Engineer: The target is a phage tail assembly protein from Acinetobacter, or possibly one domain of it: MTVAELPEYIVECAEGYKISLNKPITIDSASVQVLTMREPTVQDMLVAEMQAKGQSEANQEIAMFANLCSVAPDNIKGATLKDYRRIQEAFKLFTA

The starting binder is a 112-residue nanobody: EVQLVESGGGLVQAGGSLRLSCVASGITRISGLMAWYRQPPGNERDWVATIWLEYPFYADSVKGRFTVSRDNAKNTLYLQMNSLEPEDTATYYCWDGRRDIWGQGTLVTVSS

Backbone model:
Amino acid sequence: MTVAELPEYIVECAEGYKISLNKPITIDSASVQVLTMREPTVQDMLVAEMQAKGQSEANQEIAMFANLCSVAPDNIKGATLKDYRRIQEAFKLFTA
Amino acid sequence: EVQLVESGGGLVQAGGSLRLSCVASGITRISGLMAWYRQPPGNERDWVATIWLEYPFYADSVKGRFTVSRDNAKNTLYLQMNSLEPEDTATYYCWDGRRDIWGQGTLVTVSS
């Protein structure tokens, strides 16, 4: 029986998952330590693809994460690689 | 002309496995959003699995039994179907989400 084990930096909530960042990012002049990622829908996937039309798959992924966390793509780009992996891990929990 | 062609369907005993392929022609790369649907005989088309980039999503009825994957170099979407049940009998369709195009389908029949 596979049990989804949440890393200490990911907490389940009503909307989906909260992700604690190792290094805060700046959003509209505020220091943000926690992102909340809501559950993705098929519509979200279509929107992300349209938003990143003509861009790399990496930019499409960033657009998706930005939409799910209700932030701008540049805010996601401001995260460290370590924290970007935390965001990816949260998204993967919806694939289970 | 852009076309999706499914293959790999057939007759299989319950508990068996099949691997479906969906090959795209007339394009250089399948979209990031690809999916499998199925239409059981006499019923509506049901969602089976979606892959967005490398992230798979499954209908509850197939979780743990089916695996969706992609090979962008071959413009191919796959569906590995294990532990097949008679309820899996259907025509399976490939969908390219960005282009909103469908294949013609491949029939899977699971006998008890």

Where is the site?

Analyst: Mostly on helices. Target V42, M45, L46, M64, F91 and F94 offer hydrophobic surface, E49, E57, Q60 and E61 offer polar groups, and P40, T95 and A96 lie in loops. All structures and outcomes here are computed predictions, unverified by measurement. Numbering is sequential along each chain, without an antibody scheme.

Engineer: Binder L33, in CDR1, rests against target M45 and L46. L33D: keep or toss, for predicted binding?

Analyst: Toss; predicted binding worsens sharply against the starting design, our reference until something beats it. No reliable pose emerges. Burying a charge against two hydrophobic side chains is probably costly.

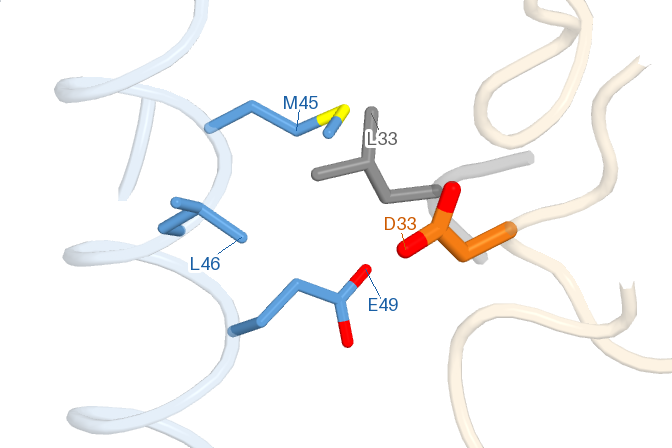
L33D beside target M45, L46 and E49, with the old side chain gray, the new one orange and target residues blue. Dashes in these pictures mark polar contacts in a single prediction; a bond that most other predictions lack is treated as absent in the text.

Engineer: In CDR2, binder L53 touches target E57 and E61, while binder F57 touches target M45, F91, F94 and T95. Is modelled binding enhanced by L53W with F57L?

Analyst: No, it is predicted to be greatly diminished, with no dependable pose. Added bulk at 53, the lost ring at 57, or both could be responsible.

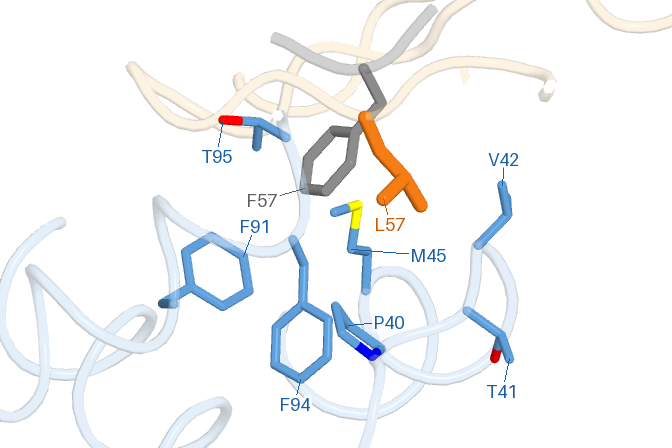
F57L with target residues including M45, F91, F94 and T95.

Engineer: In CDR3, binder W95 has no steady target contact, and binder R98 forms a salt bridge with target E49. Determine whether predicted binding rises after W95Y with R98K.

Analyst: No, it falls in the prediction, and the pose is uncertain. Lysine keeps the charge but may pair less well with glutamate, though W95Y could also be the cause.

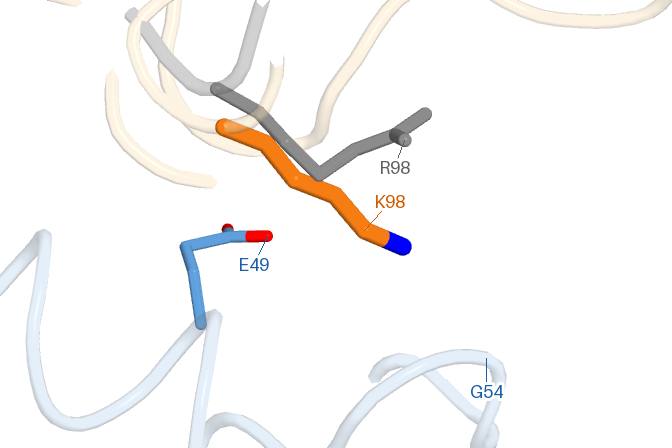
R98K with target E49 and G54.

Engineer: Binder Y55, in CDR2, hydrogen-bonds to target E61 and lies against target F91, K92 and T95. Would Y55W be expected to mature affinity?

Analyst: No, it erodes predicted affinity. The candidate has no trustworthy pose, but the larger ring may fit poorly, and it lacks tyrosine's hydroxyl.

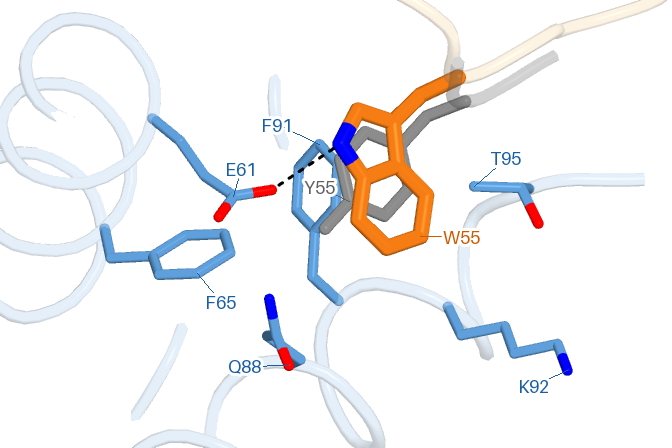
Y55W with target residues including E61, F91, K92 and T95.

Engineer: F57L alone replaces the ring touching target M45, F91, F94 and T95. Keep or toss?

Analyst: Toss; computed binding worsens, and the binder's placement is unclear. Leucine is hydrophobic too, but probably covers less of this broad patch.

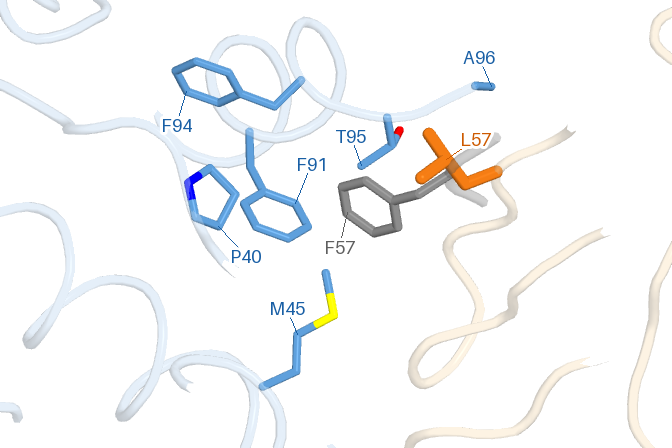
F57L with target P40, M45, F91, F94, T95 and A96.

Engineer: Back to binder L33, on target M45 and L46. Is predicted binding enhanced by L33V?

Analyst: Yes, enhanced in the model, and this candidate becomes the reference. Valine keeps both contacts, while binder T50 now meets target M45 and binder W95 meets target V42. The shorter side chain may let its neighbours settle closer.

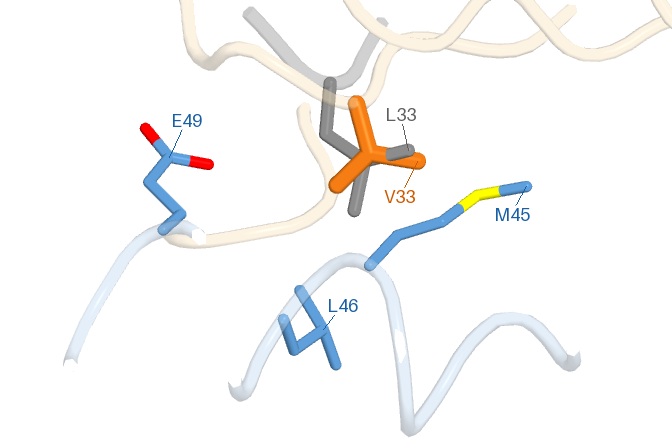
L33V with target M45, L46 and E49.

Engineer: Binder S31, in CDR1, grazes target E49. Binder W52, in CDR2, touches target M45, Q60, E61, M64 and F91, hydrogen-bonding to that glutamine. Determine whether computed binding rises after S31Q with W52Y.

Analyst: No, it is predicted to fall steeply, leaving no reliable pose. Losing tryptophan's broad ring is a plausible cause, but the two changes aren't separated.

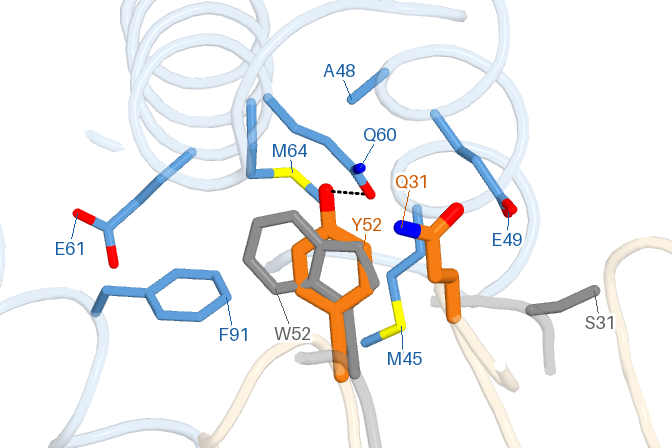
W52Y and S31Q with target residues including M45, E49, Q60, M64 and F91.

Engineer: Binder F57 still covers target M45, F91, F94 and T95. Would F57Q count as affinity-maturing in the model?

Analyst: No, it erodes modelled affinity. Glutamine touches only target T95, and the contacts recently gained by binder T50 and W95 disappear. A polar amide seems a poor partner for this hydrophobic patch.

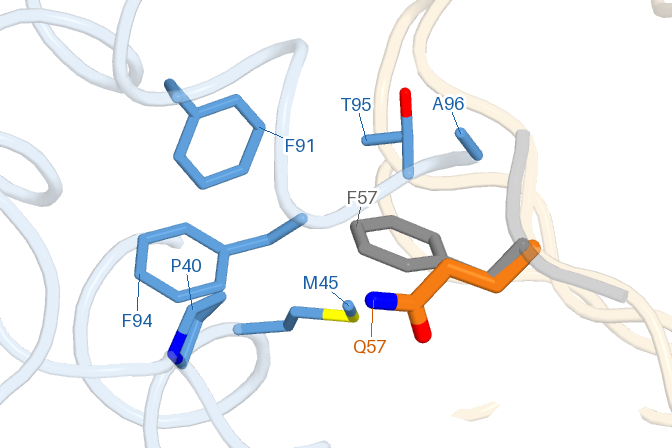
F57Q with target residues including M45, F91, F94 and T95.

Engineer: Binder R29, in CDR1, makes a salt bridge with target E57. R29Y: keep or toss?

Analyst: Toss; predicted binding is much worse. Tyrosine finds no lasting contact, and the backbone of binder G32 loses its hydrogen bond to target E49. The charge pair may help hold CDR1 in place.

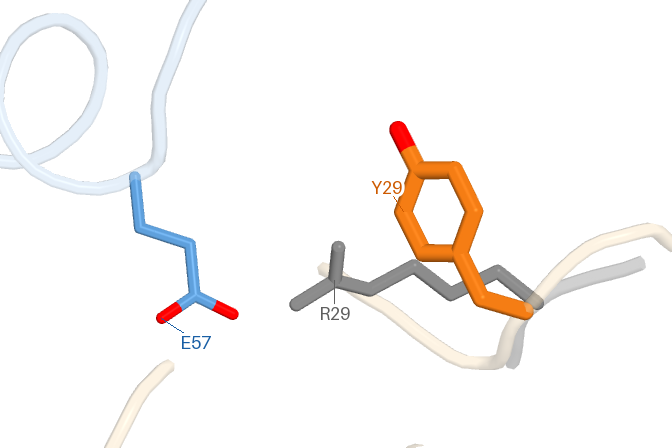
R29Y with target E57.

Engineer: Binder Y55 hydrogen-bonds to target E61 and contacts target F91, K92 and T95. Is modelled binding enhanced by Y55F?

Analyst: No, the prediction has it diminished. The ring keeps target F91, K92 and T95 but loses E61, and new packing of binder R29 against target E57 doesn't compensate. Since only the hydroxyl is removed, its hydrogen bond probably matters.

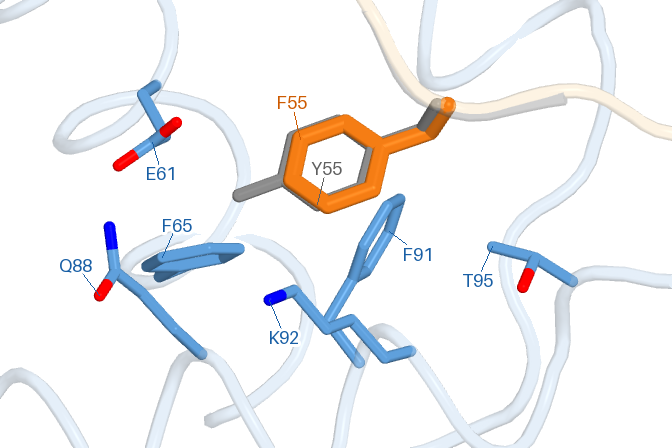
Y55F with target residues including E61, F91, K92 and T95.

Engineer: Binder G32, in CDR1, bonds through its backbone to target E49, and binder G97, in CDR3, just brushes target L46. Determine whether predicted binding rises after G32S with G97P.

Analyst: Yes, it rises in the model, and both changes join the reference. Serine keeps the backbone bond and adds hydrogen bonds to target E49 and Q60. Proline meets target V42, which binder W95 no longer touches. The extra bonds, a stiffer CDR3, or both may account for the gain.

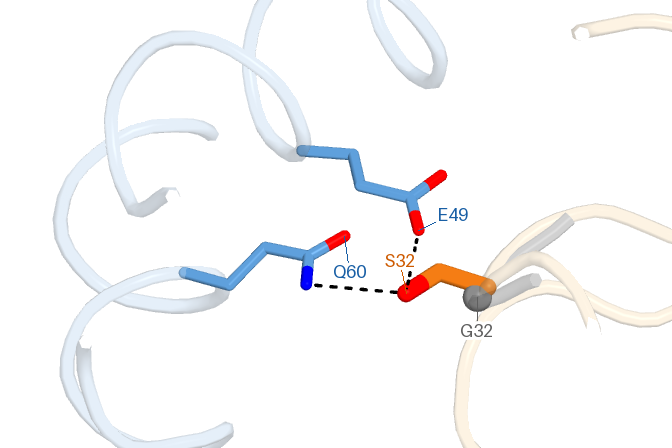
G32S with target E49 and Q60.

Engineer: Binder P56, in CDR2, shares a backbone-to-backbone hydrogen bond with target A96. Would P56I be expected to mature affinity?

Analyst: No, it erodes computed affinity. Isoleucine loses that bond and only skims target T95, and binder S32 loses a hydrogen bond to target E49. Like charges also approach: binder E54 nears target E61, and binder R98 nears target K53. Proline probably holds the loop in a suitable shape.

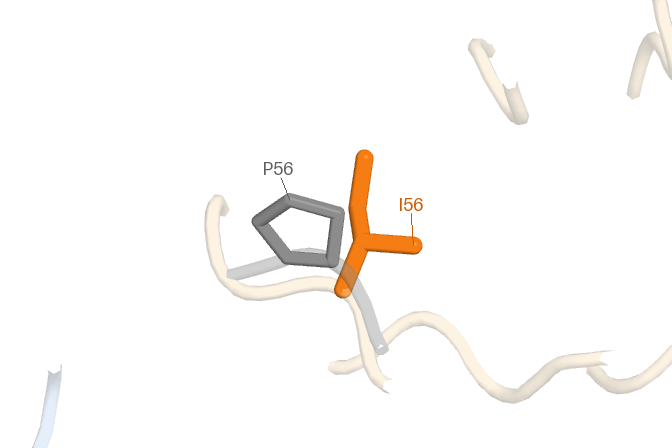
P56I, with no target residue close enough to draw.

Engineer: F57Y adds a hydroxyl to the ring lying on target M45, F91, F94 and T95. Keep or toss?

Analyst: Toss; modelled binding worsens. Tyrosine gains target P40 but loses F91, and binder P97 leaves target V42. Accommodating the hydroxyl may shift the ring.

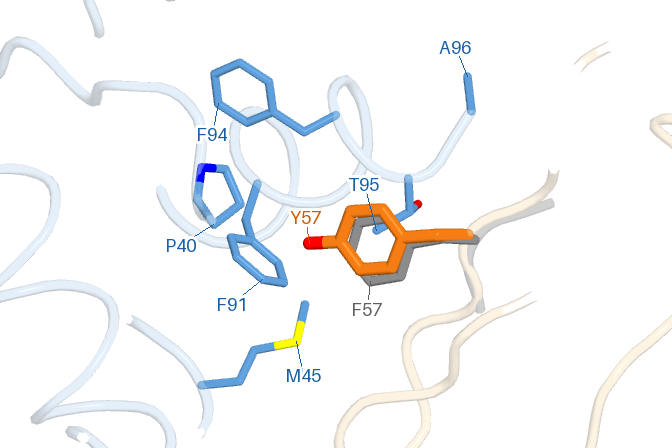
F57Y with target P40, M45, F91, F94, T95 and A96.

Engineer: Binder W52 spans target M45, Q60, E61, M64 and F91, and binder L53 touches target E57 and E61. Is predicted binding enhanced by W52F with L53T?

Analyst: No, greatly diminished in the model. Both positions lose target E61, and phenylalanine reaches target A48 but cannot hydrogen-bond to target Q60. Binder S32 loses a bond to target E49, binder P97 trades target V42 for L46, and like charges draw together. The smaller pair may unsettle the wider interface.

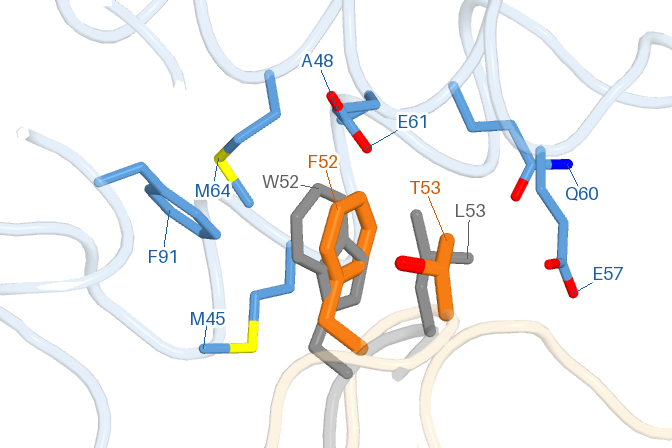
W52F and L53T with target residues including A48, E57, Q60 and E61.

Engineer: Binder Y58, in CDR2, leans on target A96. Determine whether computed binding rises after Y58L.

Analyst: Yes, predicted binding rises, making this candidate the reference. Leucine touches the same alanine, so the contacts don't explain the gain.

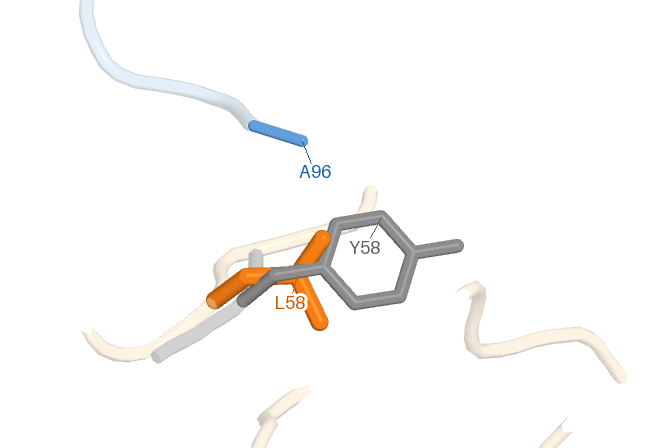
Y58L with target A96.

Engineer: Binder D100, in CDR3, has no consistent contact with the target. Would D100N count as affinity-maturing in the model?

Analyst: No, predicted affinity stays about flat, so the reference keeps aspartate. Asparagine makes no steady contact either, which may be why removing the charge matters little.

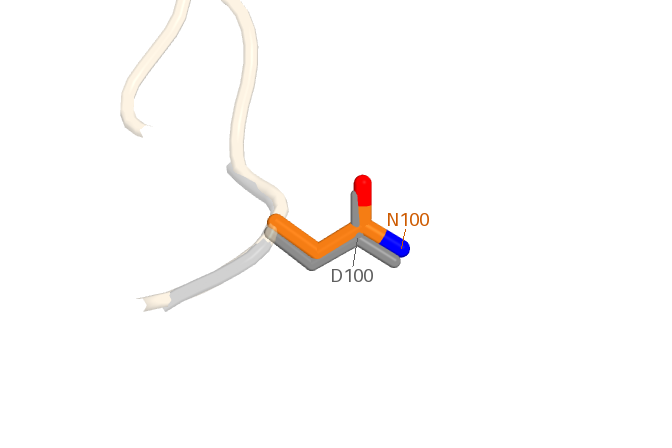
D100N, with no target residue near enough to show.

Engineer: Binder F57 now touches target P40 as well as M45, F91, F94 and T95. F57L on this reference: keep or toss?

Analyst: Toss; expected binding worsens sharply. Leucine retains only target M45 and T95. Binder Y55 loses target T95, although binder K63 picks up target A96. The flat aromatic ring seems necessary to span the patch.

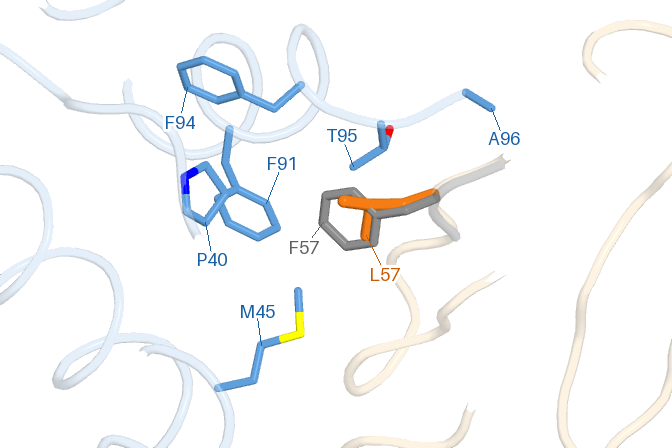
F57L with target P40, M45, F91, F94, T95 and A96.

Engineer: Binder S32 hydrogen-bonds to target E49 and Q60, with a backbone bond to the glutamate too. Is modelled binding enhanced by S32N?

Analyst: No, it is predicted to be much diminished. Asparagine still bonds to target Q60 and touches target E49, but its hydrogen bonds to the latter are gone. Binder V33 loses target L46, and binder W52 loses its bond to target Q60. The space probably suits only a small side chain.

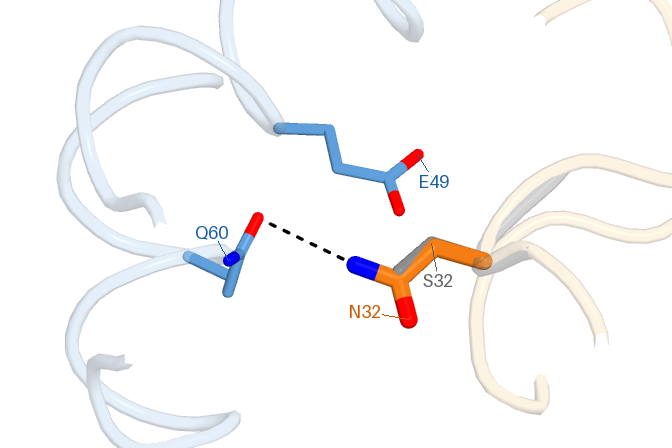
S32N with target E49 and Q60.

Engineer: Binder W52 hydrogen-bonds to target Q60 and contacts target M45, E61, M64 and F91 as well. Determine whether predicted binding rises after W52F alone.

Analyst: No, it falls a long way in the prediction. Phenylalanine keeps target M45, M64 and F91 but loses Q60 and E61, which binder L53 now touches. Binder S32 loses a bond to target E49, binder T50 leaves target M45, and binder P97 slips from target V42 to L46. Tryptophan's size and ring NH probably both contribute.

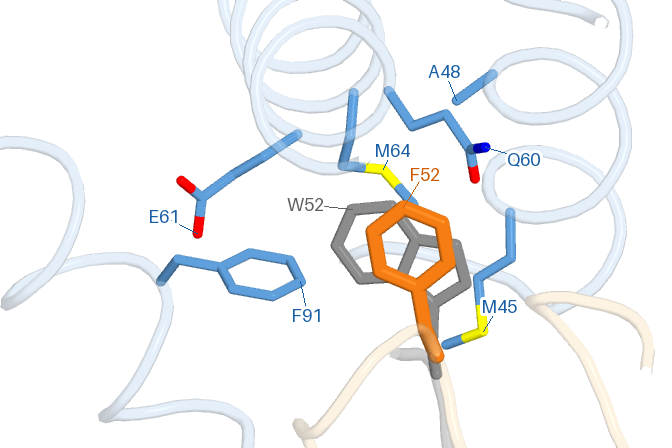
W52F with target M45, A48, Q60, E61, M64 and F91.

Engineer: Which design comes out best overall?

Analyst: The one carrying G32S, L33V, Y58L and G97P. It is predicted to bind far better than the start, with moderate confidence in its interface. Its sequence is: EVQLVESGGGLVQAGGSLRLSCVASGITRISSVMAWYRQPPGNERDWVATIWLEYPFLADSVKGRFTVSRDNAKNTLYLQMNSLEPEDTATYYCWDPRRDIWGQGTLVTVSS

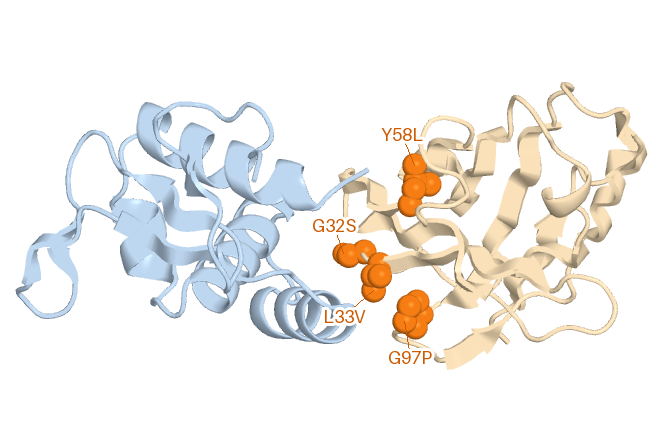
The whole final complex, with the target pale blue, the binder pale orange and side chains that differ from the start as orange spheres.

Engineer: What does this target want from a binder?

Analyst: The predictions favor an aromatic core in CDR2. Binder W52 covers target M45, M64 and F91 while bonding to target Q60. Binder Y55 offers its hydroxyl to target E61, and binder F57 lays a nonpolar ring across target P40, M45, F91, F94 and T95.

Around that core, they favor a compact hydrophobic valine at binder position 33, and proline at 56 and leucine at 58 beside target A96. A small hydrogen-bonding serine at binder position 32 is favored together with proline at 97. Binder R29 and R98 suit target E57 and E49, though the case for R98 rests on a paired change.

They argue against a negative charge at binder position 33, a larger side chain at 32, and giving up the arginine at 29 or the proline at 56. Even conservative aromatic swaps at binder positions 52, 55 and 57 are predicted to weaken binding.